The binder covers a mostly helical patch on a bacterial beta-lactamase hydrolase-like protein. One target helix presents small alanine and glycine residues beside a leucine and a glutamine, and a second adds another leucine among charged side chains.

Target sequence: MSIQAEQFRIGGDRNFGYLLADEESREACIVDPSYNPSLIAGQAAAEGLKVRYIFCTHGHHDHTNGNEEAERLTGCRPLLYGDICPVTGLAVRDGAIFPLGHEKIRIMHTPGHTADSISIYAGSTVCTGDTLFVGKVGGTDLEEGAREEYRSLHEKLLRLPEETVVMPGHDYGTAPRSTIGNEKKTNPFLLQPDLDAFVELKRNWAVYKKAHGIS

Starting minibinder, 66 residues: SEDVREQVYDFDLARDNDILGMYDRVGELSREWRRAARRAGYPRERMKARLEADDQGRFRLTFWIA

The predicted pose of the binder on its target:
């Protein structure tokens, strides 16, 4: 028994949303319903799943713009970092564990792209929002945001099991999904030897993409 | 329906403009279908469902036995 994860193309600038389910208990959560909460919530209903939680990976408009409709359809208030789930009393904090039937949803605070950025780790998958993409990382300033993102990547996300499937917030790479292990070997930002090199790549990213045929 | 092996339903929200009604109907259809499939002896793990949407507000709901 494990978490089943389903990825949805939901509009915007190639935005992904997610449905995570424990099939045995028929409990589910939604991640970033954003541009099309009716599709994701409708899929949950079609599968006979009860939506227990809705998480937003961060507070940007393109990840929260469907929250009112998602709540109206499901009865679940979408939660951002720092929020308290009104039903369970559990807070969305680093290391928080939200039960989903017999499975666990683990919240990871992964700031950098935004101060409130989280990643959602369940079963063999991690929803990384705009912190980690396939072959790219989230946009930041070149100061504290870049330092925070570097720490979030190296101290948290890259410590996950290598087979963990990366479920990003946008379809910005050569594939819709990846693994932690693959990203460690192929992601230009994760291959940089230290923070200074990481920041330098961010500063020169447009030039780097052109030089390496990256879109 | 008598054919639990596959059932298909279409919704046109551009015409009907009732997203909550569609959501409720999808849930009702799923419960009815899963009950019928269970009575027919199919295990839950073979009961599949997919909701698809186009850019014109049309939705297609498909249930099938995998």
């Amino acid at each position: 028994m494990s978490i089943q994860a389903e990825q949805f193309r939901i509009g915007g600038d190639r935005n992904f949303g997610y449905l995570l389910a424990d099939e045995e208990s028929r409990e589910a959560c939604i991640v970033d319903p954003s541009y099309n909460p009716s599709l994701i919530a409708g899929q949950a209903a079609a599968e006979g799943l009860k939506v227990r939680y809705i998480f937003c990976t961060h507070g940007h408009h393109d990840h929260t713009n469907g929250n009112e409709e998602a709540e109206r359809l499901t009865g679940c208030r979408p939660l951002l970092y720092g929020d308290i789930c009104p039903v369970t009393g559990l807070a969305v904090r680093d290391g928080a564990i939200f039960p989903l039937g017999h499975e666990k949803i683990r919240i990871m605070h992964t700031p950098g792209h935004t101060a409130d950025s989280i990643s959602i780790y369940a079963g063999s998958t991690v929803c990384t929002g705009d912190t980690l993409f396939v072959g790219k990382v989230g946009g930041t300033d070149l100061e504290e945001g870049a330092r925070e993102e570097y720490r979030s990547l190296h101290e948290k996300l890259l410590r996950l099991p290598e087979e963990t499937v990366v479920m990003p917030g946008h379809d910005y790479g050569t594939a819709p999904r990846s693994t932690i292990g693959n990203e460690k070997k192929t992601n230009p930002f994760l291959l940089q030897p230290d923070l200074d090199a990481f920041v330098e790549l961010k500063r020169n990213w447009a030039v780097y993409k052109k030089a390496h045929g990256i879109s | 329906s008598e054919d639990v092996r596959e059932q298909v339903y279409d919704f046109d929200l551009a015409r009907d403009n009732d997203i909550l009604g569609m959501y409720d109907r999808v849930g009702e259809l799923s419960r009815e279908w899963r009950r019928a499939a269970r009575r027919a002896g199919y295990p839950r793990e073979r009961m599949k469902a997919r909701l698809e949407a186009d850019d014109q507000g049309r939705f297609r709901l498909t249930f099938w036995i995998a």

The binder meets this patch mainly through its first helix and second strand. All structures and outcomes here are computed predictions, with nothing measured in a laboratory. Each design mutates the baseline, the best binder so far.

## Design 1: Y23F/L51Y

Binder Y23 rests on target A41, G42, A45 and L73, while L51 covers G42 and makes a backbone hydrogen bond to Q43. Is the binder predicted to be weaker or stronger with Y23F/L51Y?

Result: Weaker. F23 trades target A45 for S38, Y51 adds L39, and binder I19 leaves S38. Either the missing hydroxyl or the bulkier strand residue could disturb the fit.

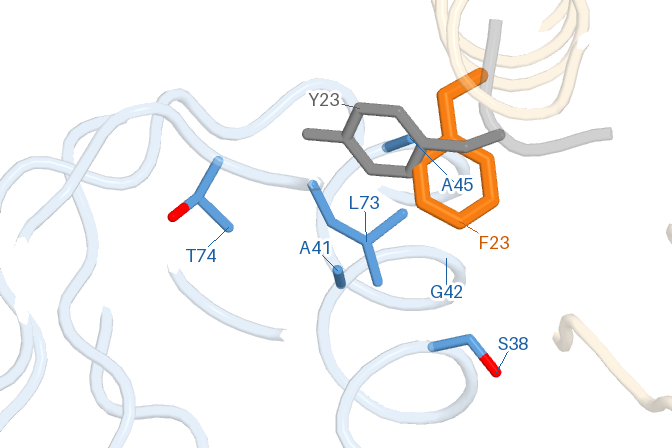
Y23F, old side chain in gray and new in orange, with target residues including A41, A45 and L73 in blue. Dashes in these pictures mark polar contacts in a single prediction; some don't hold up in repeat predictions, and the text doesn't count them.

## Design 2: G27E

Binder G27 only grazes target A45. Does G27E make a better or a worse binder in the prediction?

Result: A worse binder. E27 gains no contact, so the cost may come from placing a charge beside a nonpolar patch.

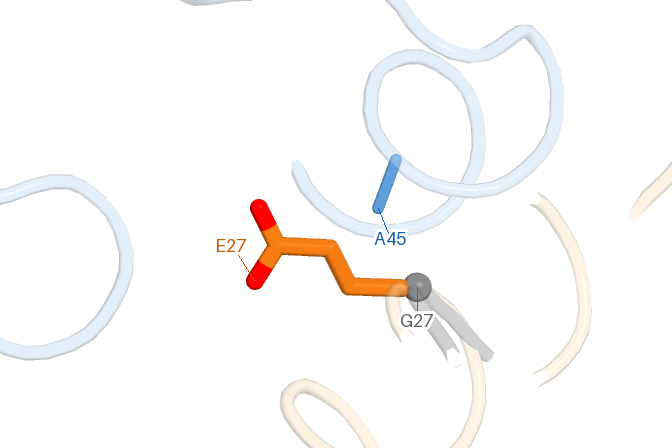
G27E beside target A45.

## Design 3: D24L/R35A

Binder D24 and R35, in the first helix, have no lasting contact with the target. Would D24L/R35A be a stronger or a weaker candidate?

Result: Stronger, the prediction suggests, and this becomes the baseline. Neither new residue engages the target, but binder I19 now reaches target E69, and F59 reaches L39. Leucine and alanine both suit helices, so the benefit may be indirect.

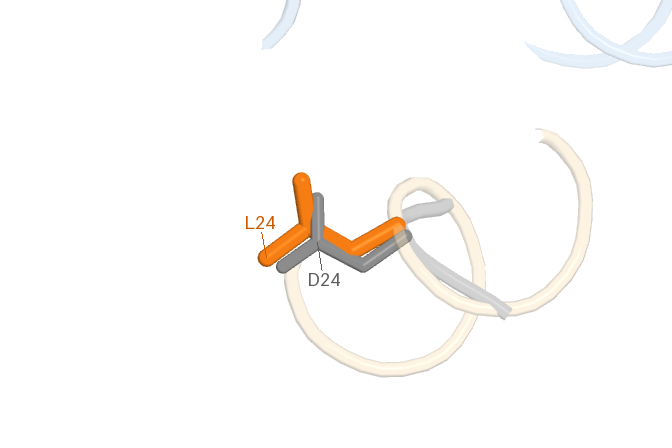
D24L, with no target residue near enough to draw.

## Design 4: L20I/F59I

Binder L20 leans on target L73, and F59, in the third strand, on L39. Is predicted binding lost with L20I/F59I?

Result: Yes, it declines. I20 touches target R72 and L73, but I59 no longer holds L39. Losing the ring's reach is a plausible cause, though the two mutations are not separated.

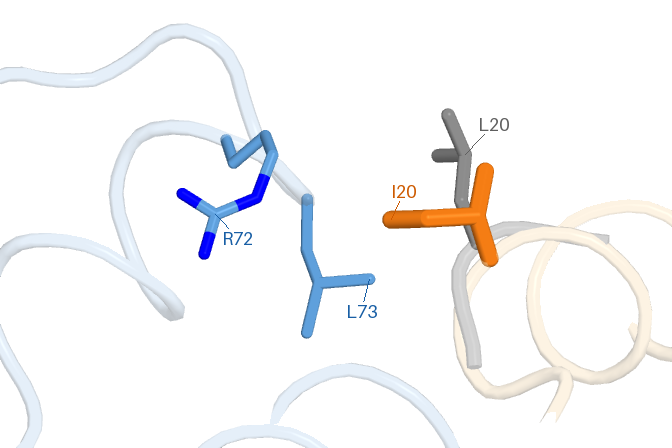
L20I beside target R72 and L73.

## Design 5: F63L

Binder F63, also in the third strand, just brushes target A46. For predicted binding, is F63L an upgrade or a downgrade?

Result: Neither; it is a sideways move, and the baseline stays. L63 brushes A46 too, while binder S30 loses a hydrogen bond to target A45. The ring seems to add little here.

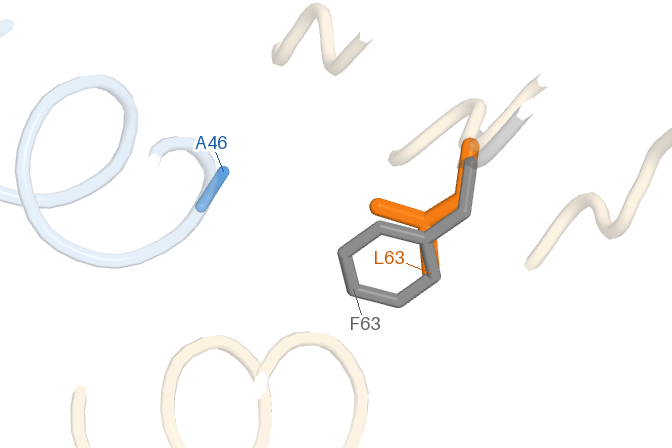
F63L near target A46.

## Design 6: L20I/L51T

Binder L20 contacts target L73, and L51 now lies over both L39 and G42. Weaker or stronger: the modelled binder with L20I/L51T?

Result: Much weaker. I20 adds target R72. T51 hydrogen-bonds to Q43 and the L39 backbone but gives up leucine's packing, which these polar contacts probably cannot replace. L20I may share the blame.

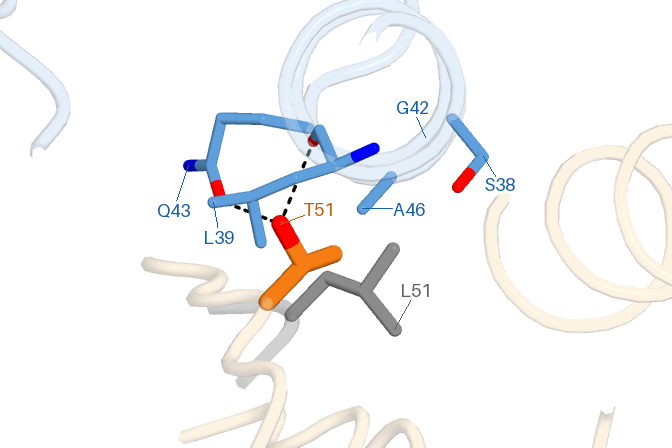
L51T among target L39, G42 and Q43.

## Design 7: L51T/E52V

Binder L51 covers target L39 and G42, while its neighbor E52 only skims L39. Is L51T/E52V expected to give a better or a worse binder?

Result: A far worse binder. T51 bonds to target Q43 but again loses the packing, and V52 has no stable contact. Two large drops sharing L51T point toward the missing leucine.

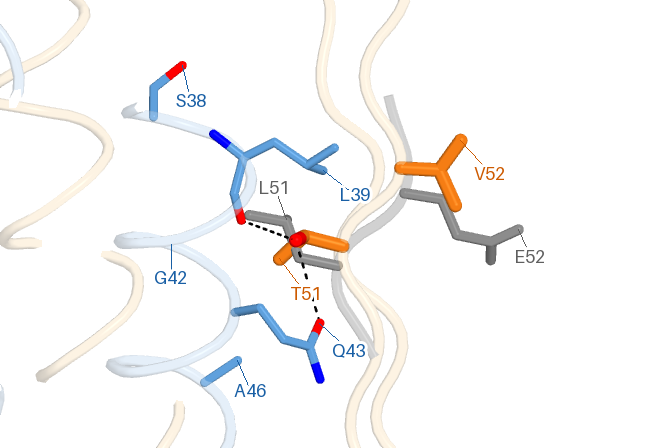
L51T/E52V near target L39, G42 and Q43.

## Design 8: A49F

Binder A49, in the second strand, sits against target A46 and bonds to Q43 through its backbone. Would A49F be a stronger or a weaker candidate?

Result: Weaker, by the prediction. F49 keeps both contacts and adds target E47, but binder S30 and R34 lose hydrogen bonds to the backbone of target A45 and A46, respectively. The large ring may nudge the binder's helix aside.

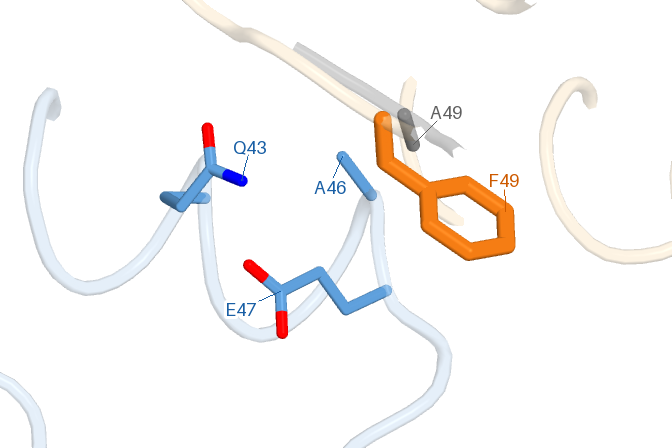
A49F beside target Q43, A46 and E47.

## Design 9: R50H/A53F

In the second strand, binder R50 forms a salt bridge with target E6, and A53 lightly touches L39. Does R50H/A53F cost predicted binding?

Result: Yes, it falls. F53 settles against target S38 and L39, but H50 loses the salt bridge and binder I19 leaves E69. The added packing apparently fails to cover these losses.

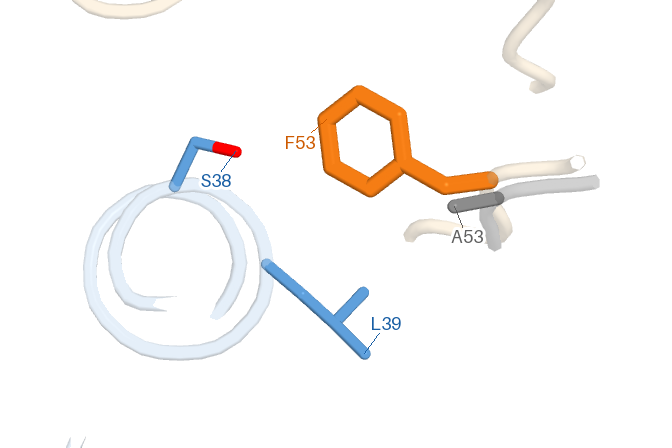
A53F beside target S38 and L39.

## Design 10: R50H

Binder R50 pairs its positive charge with target E6. Is R50H alone a predicted upgrade or downgrade?

Result: A downgrade. H50 merely grazes target Q43. Histidine is shorter than arginine and mostly neutral, which likely explains the lost salt bridge.

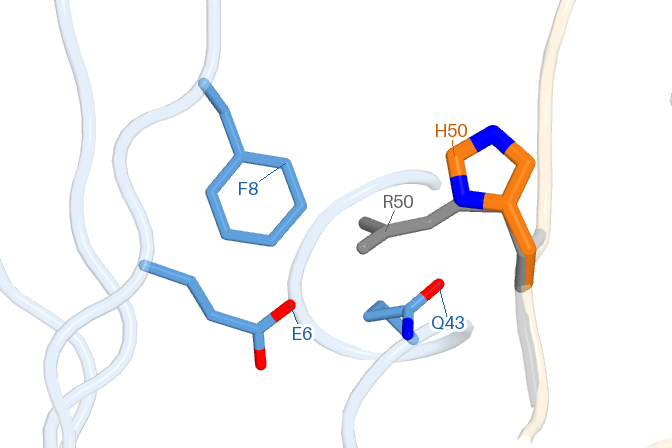
R50H with target E6, F8 and Q43.

## Design 11: V26L/R50M

Binder V26 fits against target A45 and A46, and R50 bridges to target E6. Is modelled binding weaker or stronger with V26L/R50M?

Result: Much weaker. The binder cannot be placed reliably, so its new contacts are unknown. Methionine cannot form a salt bridge, and leucine may crowd the two alanines, but neither cause is established.

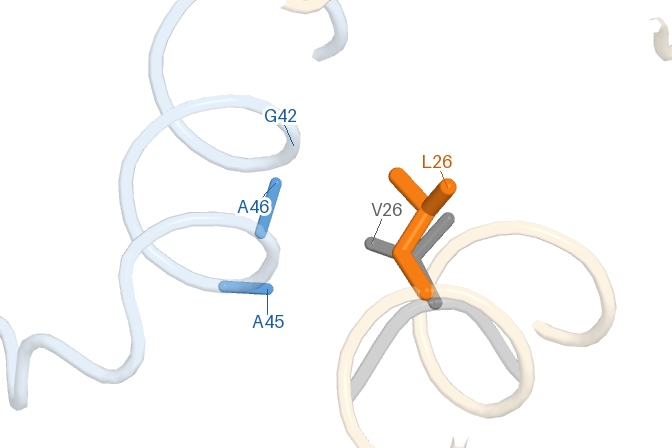
V26L with target G42, A45 and A46.

## Design 12: R50Q

Glutamine offers a polar, uncharged replacement for binder R50, the partner of target E6. Does R50Q make a better or a worse binder?

Result: A worse one, as computed. Q50 only skims target Q43, and the salt bridge is gone. Polarity alone seems insufficient without arginine's charge and length.

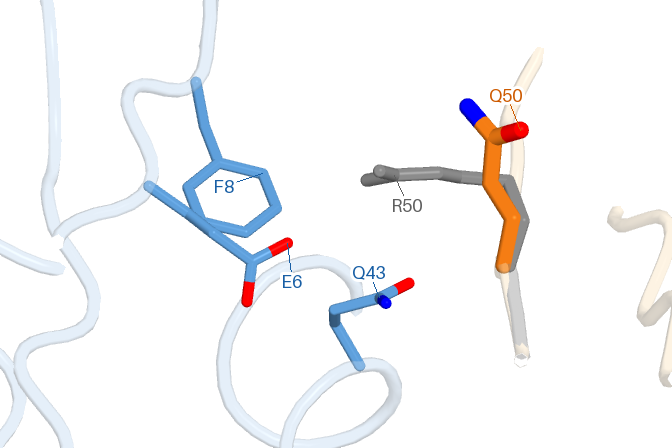
R50Q with target E6, F8 and Q43.

## Design 13: Y23Q/G27W

Binder Y23 spans target A41, A45 and L73, and G27 scarcely meets A45. Would Y23Q/G27W be a stronger or a weaker candidate?

Result: Weaker, the prediction indicates. Q23 hydrogen-bonds to the backbone of target A41 and G42 but leaves A45, and W27 gains nothing. Binder I19 and R50 also lose target E69 and E6, suggesting a wider shift that either mutation could cause.

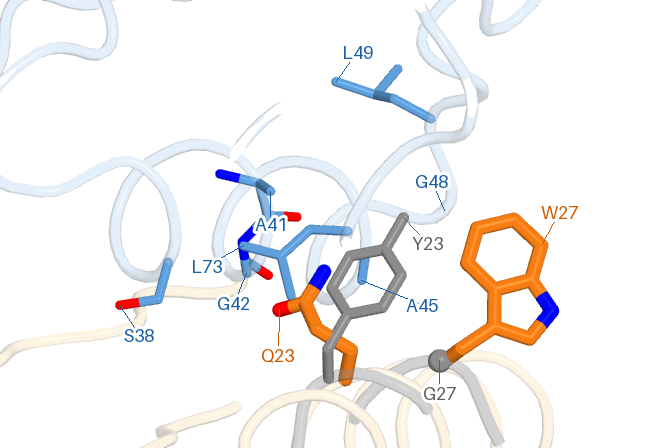
Y23Q/G27W near target A41, G42, A45 and L73.

## Design 14: E6R/N17R

The binder's own E6, in its first strand, and N17, in a loop, make no persistent target contact. Is predicted binding lost with E6R/N17R?

Result: No, it is gained, and this becomes the baseline. Neither arginine holds the target, and binder S30 loses its bond to target A45, so the contacts do not explain the gain. Added positive charge might suit the target's acidic residues at a distance.

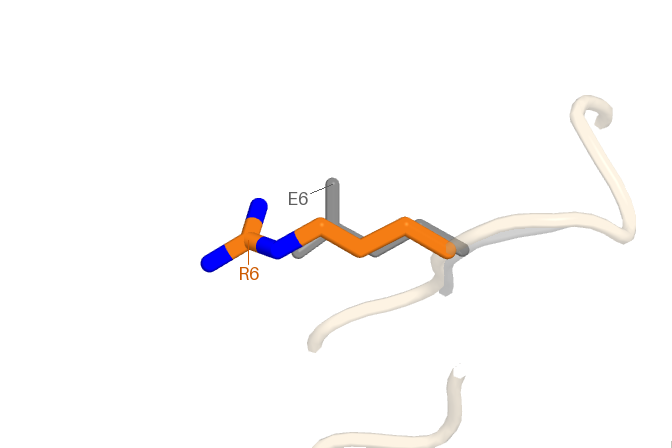
Binder mutation E6R, with no target residue close enough to show.

## Design 15: Y23Q

The ring of binder Y23 lies across target A41, A45 and L73. For modelled binding, is Y23Q alone an upgrade or a downgrade?

Result: A downgrade. Q23 again bonds to the target backbone and loses A45, while binder L20 slips off L73. Broad ring packing appears to be worth more than the new hydrogen bonds.

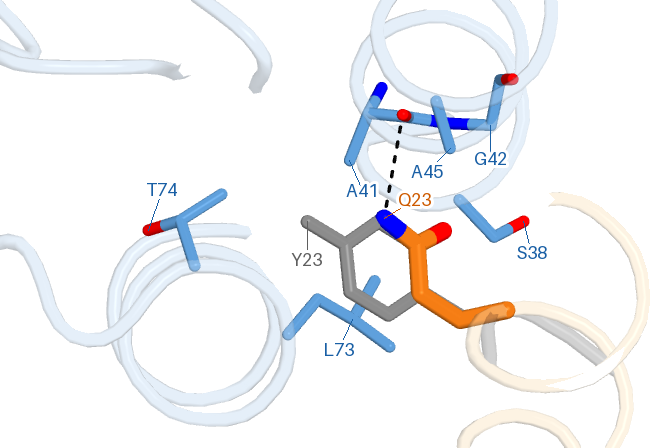
Y23Q among target A41, G42, A45 and L73.

## Design 16: L51Q

Binder L51 presses on target L39 and G42, with its backbone bonded to Q43. Weaker or stronger: predicted binding with L51Q?

Result: Much weaker. Q51 keeps G42 and the backbone bond, but both it and binder F59 lose target L39. As with threonine, a polar side chain seems a poor match for this hydrophobic spot.

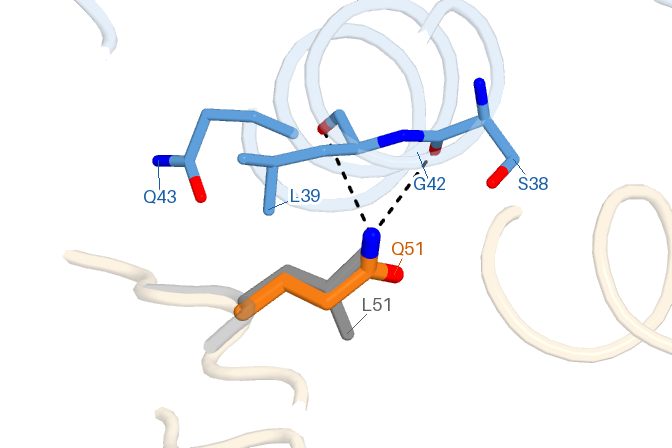
L51Q beside target L39, G42 and Q43.

## Design 17: Y23R/S30A

Binder Y23 covers target A41, A45 and L73, while S30 touches A46 and hydrogen-bonds to its backbone. Is Y23R/S30A predicted to make a better or a worse binder?

Result: A worse binder. R23 bonds to the backbone of target L73 but abandons both alanines. A30 still touches A46, without a hydroxyl for the hydrogen bond. Either loss could matter.

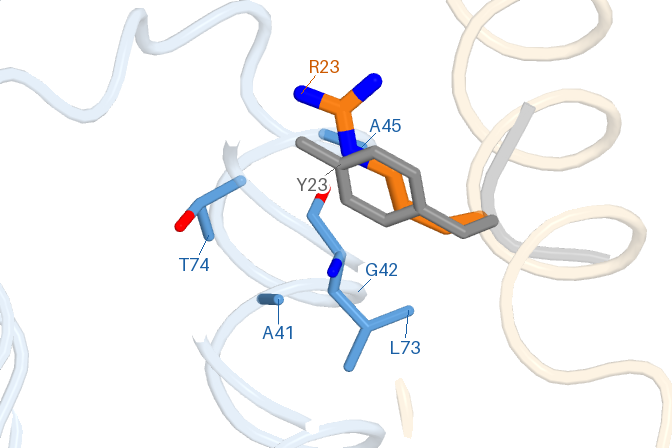
Y23R near target A41, A45 and L73.

## Design 18: I19P

Binder I19, early in the first helix, contacts target E69 and L73. Would I19P be a stronger or a weaker candidate?

Result: Stronger, according to the prediction, and it is carried forward. P19 keeps only E69, binder A53 gains target L39, and R34 loses a hydrogen bond to E47. Proline often suits the start of a helix and may steady this one; the contacts alone give no clear explanation.

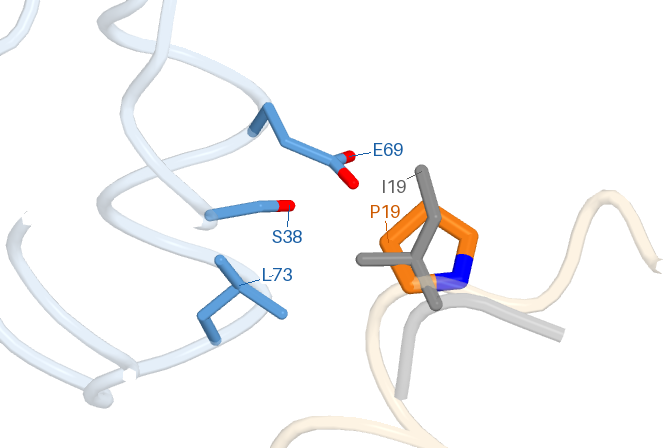
I19P with target S38, E69 and L73.

## What this target wants

The best binder is design 18, carrying E6R/N17R/I19P/D24L/R35A. Its predicted binding is far better than that of the starting design, and its interface is modelled with confidence.

Final sequence: SEDVRRQVYDFDLARDRDPLGMYLRVGELSREWRAAARRAGYPRERMKARLEADDQGRFRLTFWIA

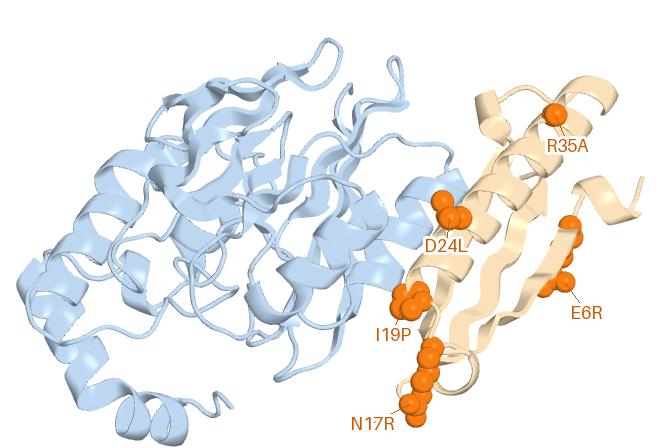
The final complex, with the target pale blue, the binder pale orange and side chains that differ from the start as orange spheres.

Along the binder's second strand, the predictions favor leucine at 51 over target L39 and G42, a small residue at 49, and backbone hydrogen bonds from both to target Q43. Binder A53 and F59 complete the cover of L39. Arginine is preferred at 50, although its salt bridge to target E6 is not among the final model's contacts.

Along the binder's helix, they favor tyrosine at 23 across target A41, A45 and L73, with proline at 19. Binder L20, V26 and the hydrogen-bonding S30 are sensible to keep, though each is changed only in pairs. Mutations away from the contact surface can also help.

The predictions argue against polar residues at binder position 51 above all, and also against glutamine at 23, a bulky ring at 49, glutamate at 27 and loss of the positive charge at 50.